# Editing a nanobody against a DUF3168 domain-containing protein

The target was the DUF3168 domain-containing protein from Mycetocola reblochoni.

Target sequence: MVNVEAALVQYLNGTGVVQAFTDVPADRPAQFVTVERTGGALSSVVRDQVSLAVQVWGGTRYEASELALTVRDTITRSVFNIPGFARVRVEGLYNFPDPDSKQARYQLTVEVIARADY

Starting nanobody, numbered sequentially along the chain: DVQLVESGGGLVQAGGSLRVSCAASGRTFSTNAMGWFRQAPGKEREFVAAIAWKVGITYYADSVKGRFTISRDSAKNTVYLQMNSLKPEDTAVYYCAATNGPMLGLRTSDSYVDYWGQGTQVTVSS

Predicted structure:
């Protein structure tokens, strides 16, 4: 069974495009992403449907939006590069600043269908 | 550990095109991304473009989007920068760069660069 959250983090780091984490690190890089499972269901005996929030942190609002576009392209390619991923769709991309730090951040809402028996 | 050698610089008329190349050698296994910076006389070195080596994802500075294209040939460990619609403001020494860190770090600071080439001069005449 594929842990979709962990697999996406490992994939993002392995591409060398951006640093990715499951939690906001204590020593924040200037730019990074976080990946959090927000939901999903085992929709059949062979099909695991997973919802993820991917938050893209960086610089100014403009910079974070540009990073989010690049990260979206990278995530879309994960279906070709993560064993057990059958479908990856980015369902949303929107401004989502951090309320505590006011740091610029964009959120991607990502839907993954993974093989449950993989 | 990684050596970068640029080639292809020269003099070109405004509106023209030029392609520069950067061949990488040595211990390139850890290289996550390669890219280009440039430095015009009297100015700070600035980011131009980068490509993530494994997946081919590219990123461009706003000043060159739509005019410049970065690409790679994995078999030759070589990165290319095709520069079209050249302007006198593009005149600079162009430096090849490689990083073991994230590609997107390169656009924020040249401190993310682990290896530099010696540079190749590009001059755009009006």
């Amino acid at each position: 069974m594929v842990n979709v959250e962990a697999a996406l983090v490992q994939y993002l780091n392995g591409t060398g495009v951006v640093q990715a984490f499951t939690d906001v690190p204590a020593d924040r890089p200037a730019q990074f992403v976080t990946v959090e499972r927000t939901g999903g269901a085992l929709s059949s005996v062979v099909r695991d449907q997973v919802s993820l929030a991917v938050q893209v942190w960086g610089g100014t609002r403009y910079e974070a939006s540009e990073l989010a576009l690049t990260v979206r392209d990278t995530i879309t390619r994960s279906v070709f590069n993560i064993p057990g991923f059958a479908r990856v769709r980015v369902e949303g991309l929107y401004n989502f600043p951090d309320p505590d730090s006011k740091q610029a951040r964009y959120q991607l809402t990502v839907e993954v269908i993974a093989r449950a028996d993989y | 550990d990684v050596q970068l050698v640029e080639s292809g610089g020269g003099l070109v008329q405004a509106g023209g095109s030029l392609r520069v190349s950067c061949a990488a050698s040595g211990r390139t296994f850890s290289t996550n991304a390669m890219g280009w910076f440039r430095q015009a006389p009297g100015k700070e070195r600035e980011f131009v473009a980068a490509i993530a080596w494994k997946v081919g994802i590219t990123y461009y500075a706003d000043s060159v989007k739509g005019r410049f294209t970065i690409s790679r040939d994995s078999a030759k460990n070589t990165v290319y920068l095709q520069m079209n619609s050249l302007k006198p403001e593009d005149t600079a020494v162009y430096y090849c760069a490689a990083t073991n860190g994230p590609m997107l770090g390169l656009r924020t600071s040249d401190s993310y660069v682990d290896y530099w080439g010696q540079g190749t001069q590009v001059t755009v005449s009006s």

The structures and binding effects described here, however plausible, were computed rather than measured.

## Round 1: M103Y and T108S

With M103Y and T108S, predicted binding weakened sharply relative to the starting design, which remained the running best. In CDR3, M103 had rested against target V17 and formed backbone-to-backbone hydrogen bonds with G16 and V17, while binder T108 had contacted target Q31. The variant could not be placed reliably on the target. A rigid tyrosine ring may have disturbed the backbone pairing, but the edits were not tested separately.

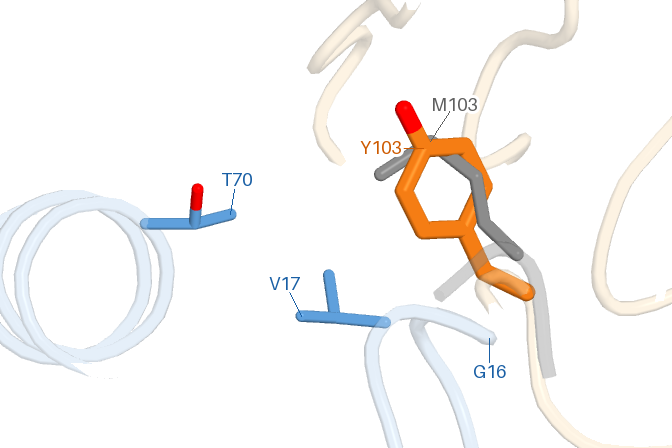
M103Y near target G16, V17 and T70, with the old side chain in gray, the new one in orange and target residues in blue. Only one of the repeated predictions is pictured each time, with dashes for its possible hydrogen bonds; the description keeps to bonds found in a majority of the models.

## Round 2: M103F and T108R

The M103F/T108R variant was predicted to bind far worse than the running best and was discarded. No dependable binding geometry emerged. Phenylalanine lacks tyrosine's hydroxyl, so that group alone could not explain both this loss and the previous one. Either the ring beside target V17 or the long, charged arginine beside target Q31 could have interfered.

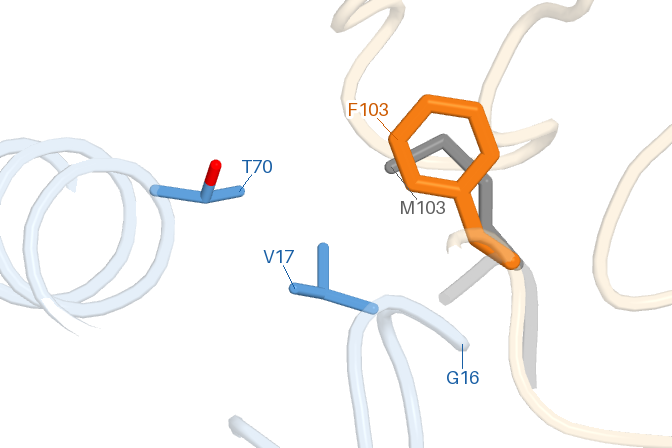
M103F beside target G16, V17 and T70.

## Round 3: N32Y and G105Q

According to the prediction, N32Y and G105Q made the binder worse at holding the target, and neither was kept. In CDR1, Y32 lay against target G16 just as asparagine had. In CDR3, Q105 formed a hydrogen bond with target Q19, whereas glycine had only grazed target Q31. These contacts did not explain the decline, but they illustrated that an added hydrogen bond need not improve a design.

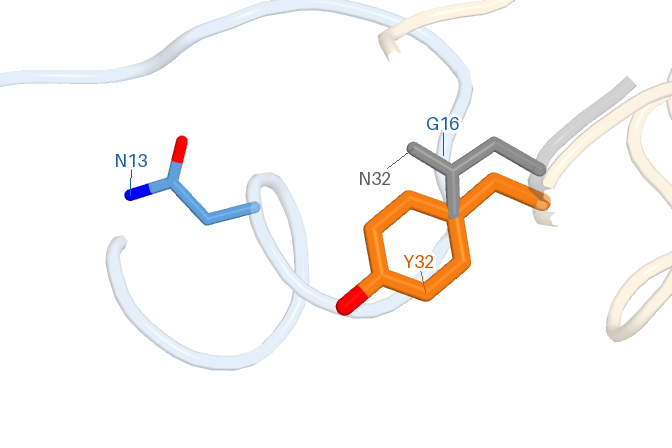
N32Y with target N13 and G16.

## Round 4: V55T and Y112F

With V55T and Y112F, modelled binding fell steeply, leaving the running best unchanged. V55 in CDR2 had leaned on target T15 and hydrogen-bonded through its backbone to target R77. Binder Y112 had scarcely reached target A30. Although both edits roughly preserved side-chain shape, no convincing complex resulted. Threonine may have introduced a hydroxyl where a methyl group fitted better, though removal of the tyrosine hydroxyl could also have mattered.

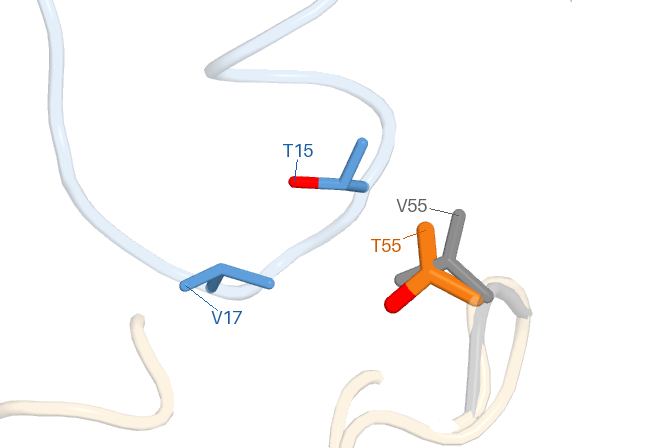
V55T laid onto the earlier design's pose, near target T15 and V17.

## Round 5: T31I and I57V

The T31I/I57V variant bound less well in the model and was not carried forward. Binder position 31 made no lasting target contact with either side chain. In CDR2, I57 had sat against target V17, D73 and R77, whereas V57 met V17, T74 and R77. The shorter valine perhaps filled this space between the target's loop and helix less completely, although an indirect effect of T31I remained possible.

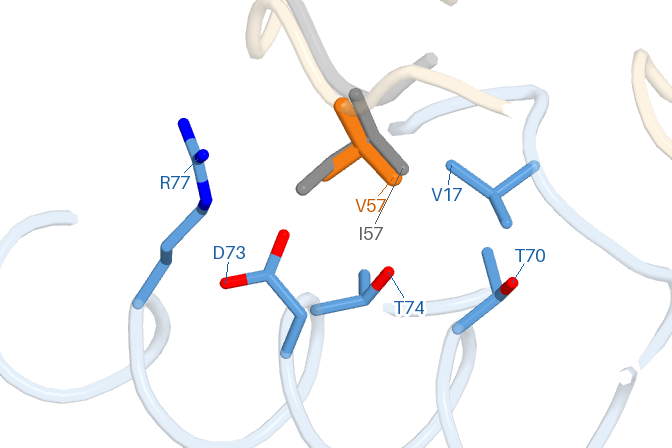
I57V among target V17, T70, D73, T74 and R77.

## Round 6: P102A and M103F

According to the prediction, P102A and M103F made the binder much worse at holding the target, and both were dropped. Binder P102 had contacted target V18 and Q19, immediately beside the backbone pairing made by M103. The variant's position on the target was uncertain. Proline restricts backbone motion, so alanine may have loosened CDR3, but M103F had also featured in the large loss of round 2.

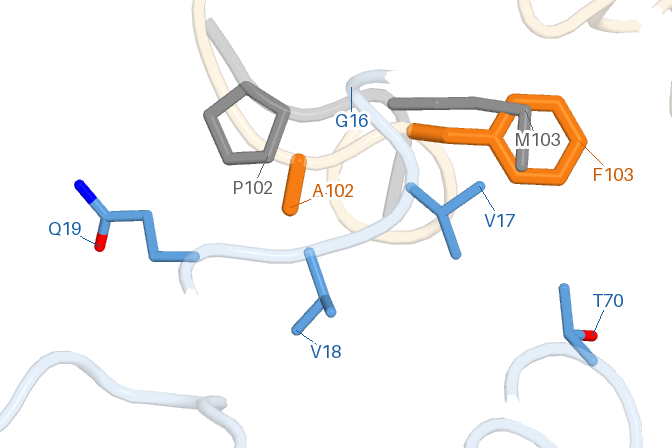
P102A and M103F with target G16, V17, V18, Q19 and T70.

## Round 7: K54R and L104R

With K54R and L104R, predicted binding weakened greatly, and the running best stood. Binder K54 had hydrogen-bonded to the backbone of target G14. Binder L104 had paired its backbone with target V17 and nestled its side chain among V17, V18, L67 and T70. No reliable complex was obtained. Placing a charge in this largely nonpolar patch was a plausible cause, although L104R was not isolated.

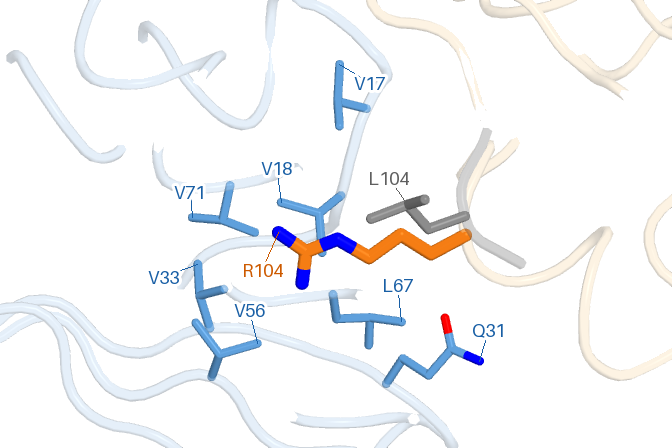
L104R superimposed on the earlier design's pose, with target residues including V17, V18, L67 and V71.

## Round 8: I57F and R107K

The I57F/R107K variant was expected to bind far worse and was set aside. Binder R107 had lain along target E63 and L67, forming a salt bridge with E63. Lysine preserved the charge with a shorter reach, while phenylalanine may have crowded the space bounded by target V17, D73 and R77. Without a trustworthy bound structure, neither change could be traced to new contacts.

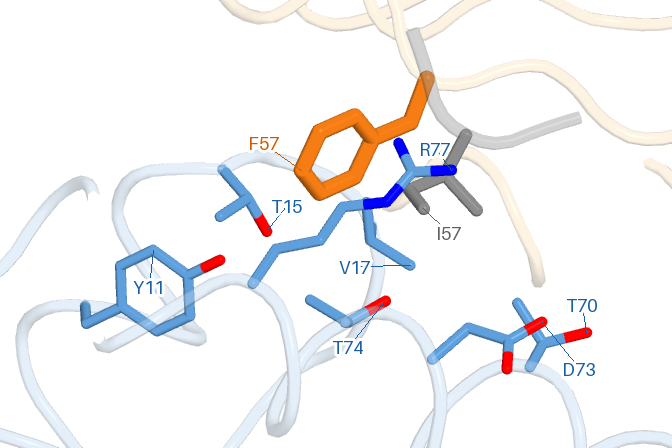
I57F among target Y11, T15, V17, T70, D73, T74 and R77.

## Round 9: I57P and L104W

According to the prediction, I57P and L104W left the binder far less able to hold the target, so neither was retained. The model found no clear binding arrangement. Both original residues had brought branched aliphatic side chains against target V17. Proline could have distorted the CDR2 backbone, and tryptophan could have been too large for the leucine's site beside target L67 and T70.

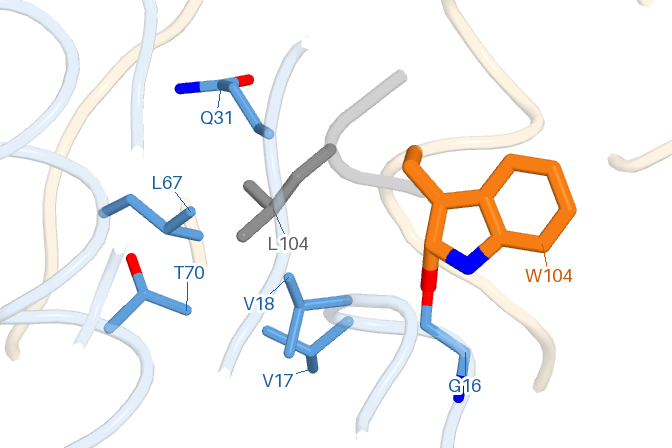
L104W with target G16, V17, V18, Q31, L67 and T70.

## Round 10: N32D and I57N

With N32D and I57N, computed binding dropped markedly, and the starting design remained the running best. The variant's contacts could not be assigned with confidence. N32D placed a negative charge at a position that had touched target G16. I57N roughly preserved size but added polarity, which probably suited the nonpolar side chain of target V17 poorly. Either edit could have contributed.

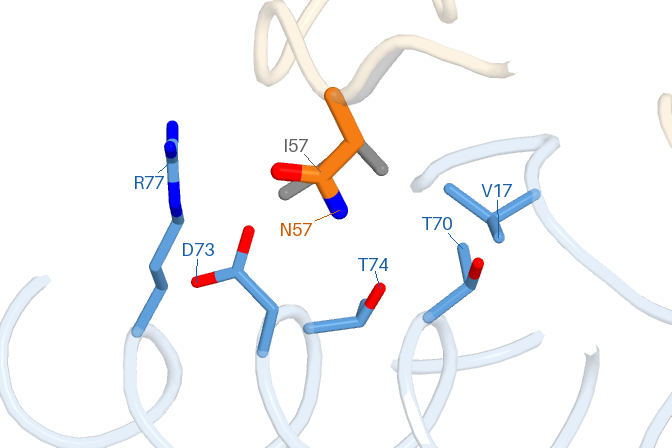
I57N laid onto the earlier design's pose, near target V17, T70, D73, T74 and R77.

## Round 11: K54Q and L104R

The K54Q/L104R variant was predicted to bind much worse and was rejected. As in round 7, no well-defined complex emerged. The loss occurred whether binder position 54 stayed positive or became neutral, which supported the inference that arginine did not suit the nonpolar patch around target V18 and L67. Both variants also lacked K54, however, so its role remained open.

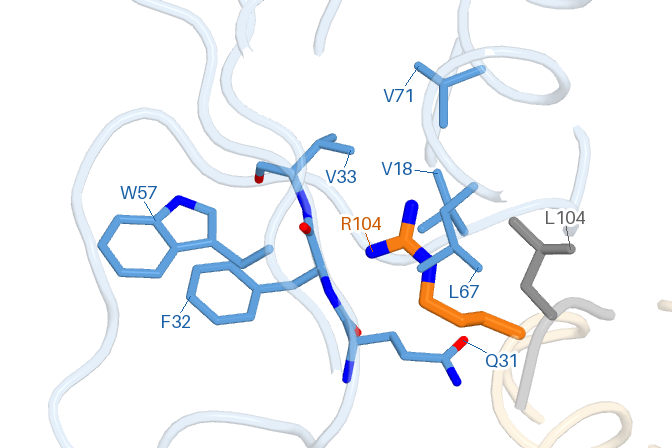
L104R overlaid on the earlier design's pose, with target residues including V18, Q31, L67 and V71.

## Round 12: P102S and R107H

According to the prediction, P102S and R107H made the binder worse at holding the target, and the running best was unchanged. Binder S102 kept contact with target V18 but lost Q19. Binder H107 hydrogen-bonded to target Q31, giving up arginine's salt bridge with E63 and its contact with L67.

Elsewhere, binder A52 settled against target V17, but binder M103 lost its backbone hydrogen bond to that residue, and binder L104 parted from target T70. These changes suggested that the central stretch of CDR3 sat less securely, possibly because proline no longer constrained it.

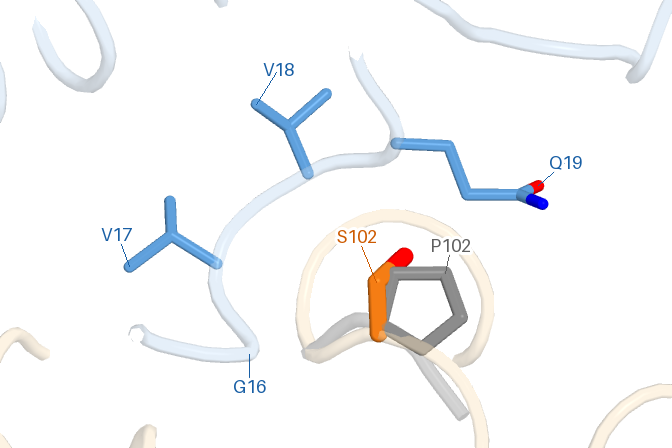
P102S beside target G16, V17, V18 and Q19.

## Round 13: M103A and T108S

With M103A and T108S, predicted binding weakened severely, and the pair was discarded. No credible bound arrangement was found. Alanine removed most of the side chain that had met target V17. Since small and aromatic replacements had all fared poorly, methionine's length and flexibility appeared to suit this site, although each came with another edit and T108S was shared with round 1.

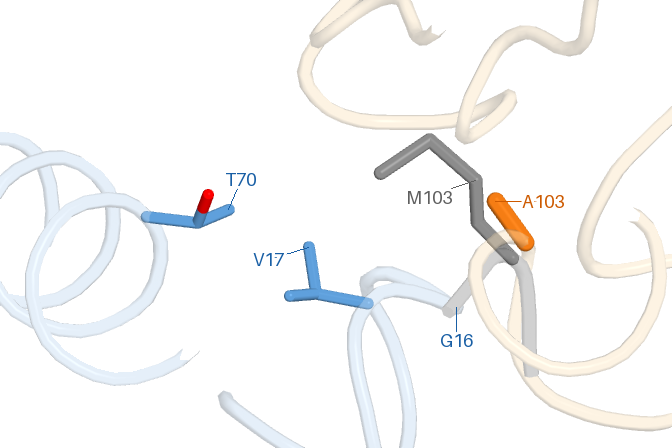
M103A near target G16, V17 and T70.

## Round 14: G56E and G105L

The G56E/G105L variant was predicted to bind better and became the running best. Binder G56 had made no persistent contact, whereas E56 lightly brushed target R77. Binder L105 rested against target Q31, which glycine had hardly reached, while binder P102 lost its contact with target Q19.

Leucine probably supplied useful contact surface, and glutamate may have added a weak attraction to the positive R77. The glutamine tried at binder position 105 had instead engaged target Q19, so the placement of the added side chain may have mattered. The gain could not be assigned to either edit alone.

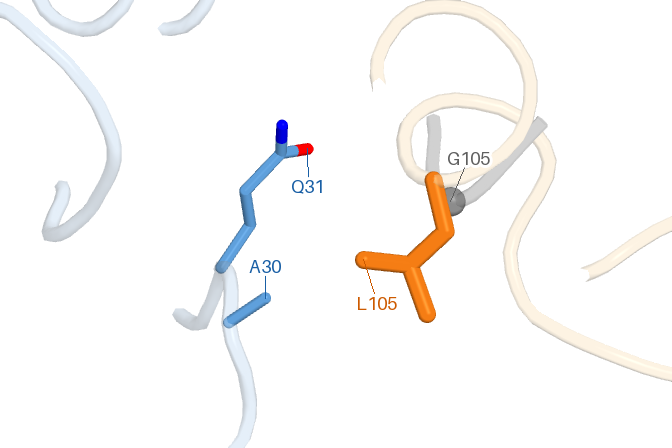
G105L with target A30 and Q31.

## Round 15: A52L and I57F

According to the prediction, A52L and I57F made the binder far worse at holding the target, so the G56E/G105L design remained the running best. Binder A52 had only skimmed target T15 and V17, and binder I57 had also met V17. The variant could not be positioned reliably. Enlarging both residues may have overfilled this region, consistent with the earlier loss involving I57F.

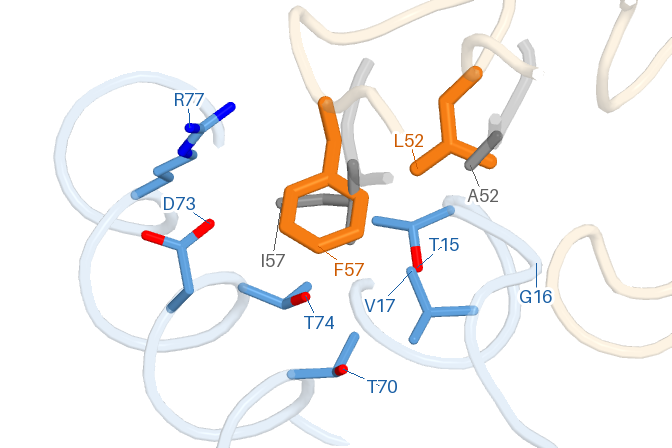
A52L and I57F with target residues including T15, V17, D73 and R77.

## Round 16: F29S and P102L

With F29S and P102L, modelled binding weakened, and neither edit was kept. Binder position 29 had no sustained target contact before or after. Binder L102 touched target G16, V17 and V18, where proline had touched only V18, but binder M103 lost its backbone hydrogen bond to V17. The same bond had disappeared in round 12, suggesting that proline's control of loop shape mattered more than broader contact. F29S could also have unsettled CDR1.

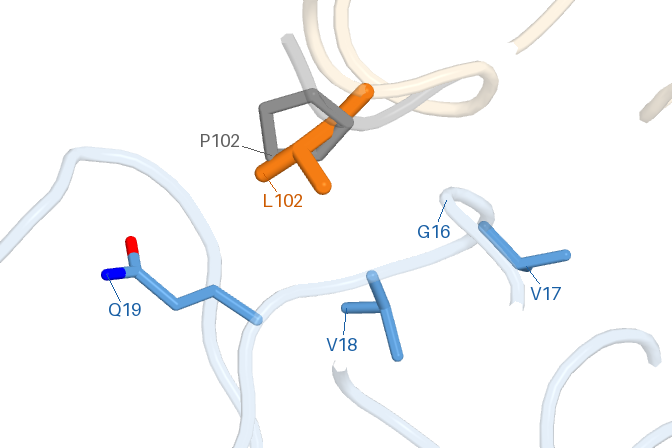
P102L beside target G16, V17, V18 and Q19.

## Round 17: R107S and T108N

The R107S/T108N variant was predicted to bind better than the running best and replaced it. In the preceding design, R107 had lain against target E63 and hydrogen-bonded to its backbone, while T108 had hydrogen-bonded to target Q31. The replacements made only glancing contacts, S107 with target Q31 and N108 with target A30 and Q31.

The added contacts appeared elsewhere: binder Y59 closed against target L67 and T70, and binder P102 regained target Q19. Removing the long arginine may have let the nanobody settle closer to the helix, although the edits were not separated.

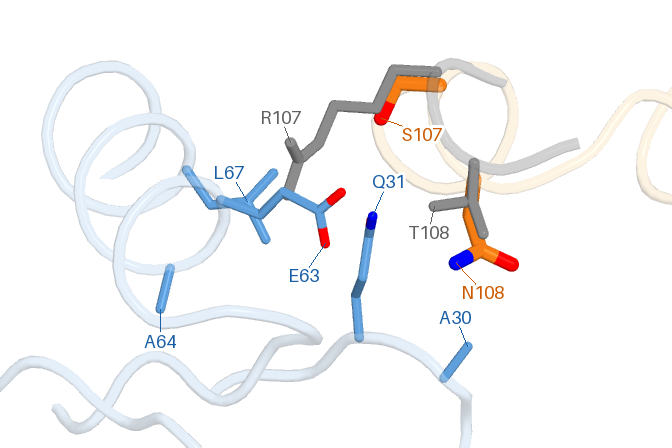
R107S and T108N with target A30, Q31, E63, A64 and L67.

## The combined edits: G56E, G105L, R107S and T108N

The best design overall carried the edits from rounds 14 and 17. It was predicted to bind far better than the starting nanobody, and its interface was modelled with confidence.

Final sequence: DVQLVESGGGLVQAGGSLRVSCAASGRTFSTNAMGWFRQAPGKEREFVAAIAWKVEITYYADSVKGRFTISRDSAKNTVYLQMNSLKPEDTAVYYCAATNGPMLLLSNSDSYVDYWGQGTQVTVSS

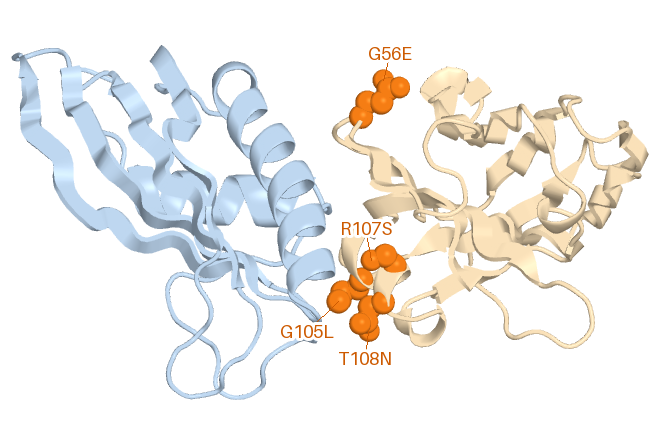
The whole final complex, with the target in pale blue, the binder in pale orange and the side chains changed by G56E, G105L, R107S and T108N as orange spheres.

## What the predictions favored

The predictions favored a CDR3 whose backbone paired with the target loop at G16 and V17. This appeared to call for a constraining proline at binder position 102, a flexible methionine at 103 and a leucine at 104 reaching target V18, L67 and T70. In CDR2, medium-sized aliphatic residues were preferred, with V55 against target T15 and I57 against target V17, D73 and R77. The binder's aromatic Y59 covered target E66, L67 and T70. Framework residues also contributed, though they were never edited: D62 hydrogen-bonded to target Y62, and K65 formed a salt bridge with target E66.

Around this core, the favored binder had glutamate at 56, leucine at 105 against target A30 and Q31, and small, neutral polar residues at 107 and 108. Because every edit came in a pair, preferences at single positions remained inferences. Within that limit, the predictions argued against replacing binder P102 or M103, putting charge or a large ring at 104, and changing the size or polarity of I57.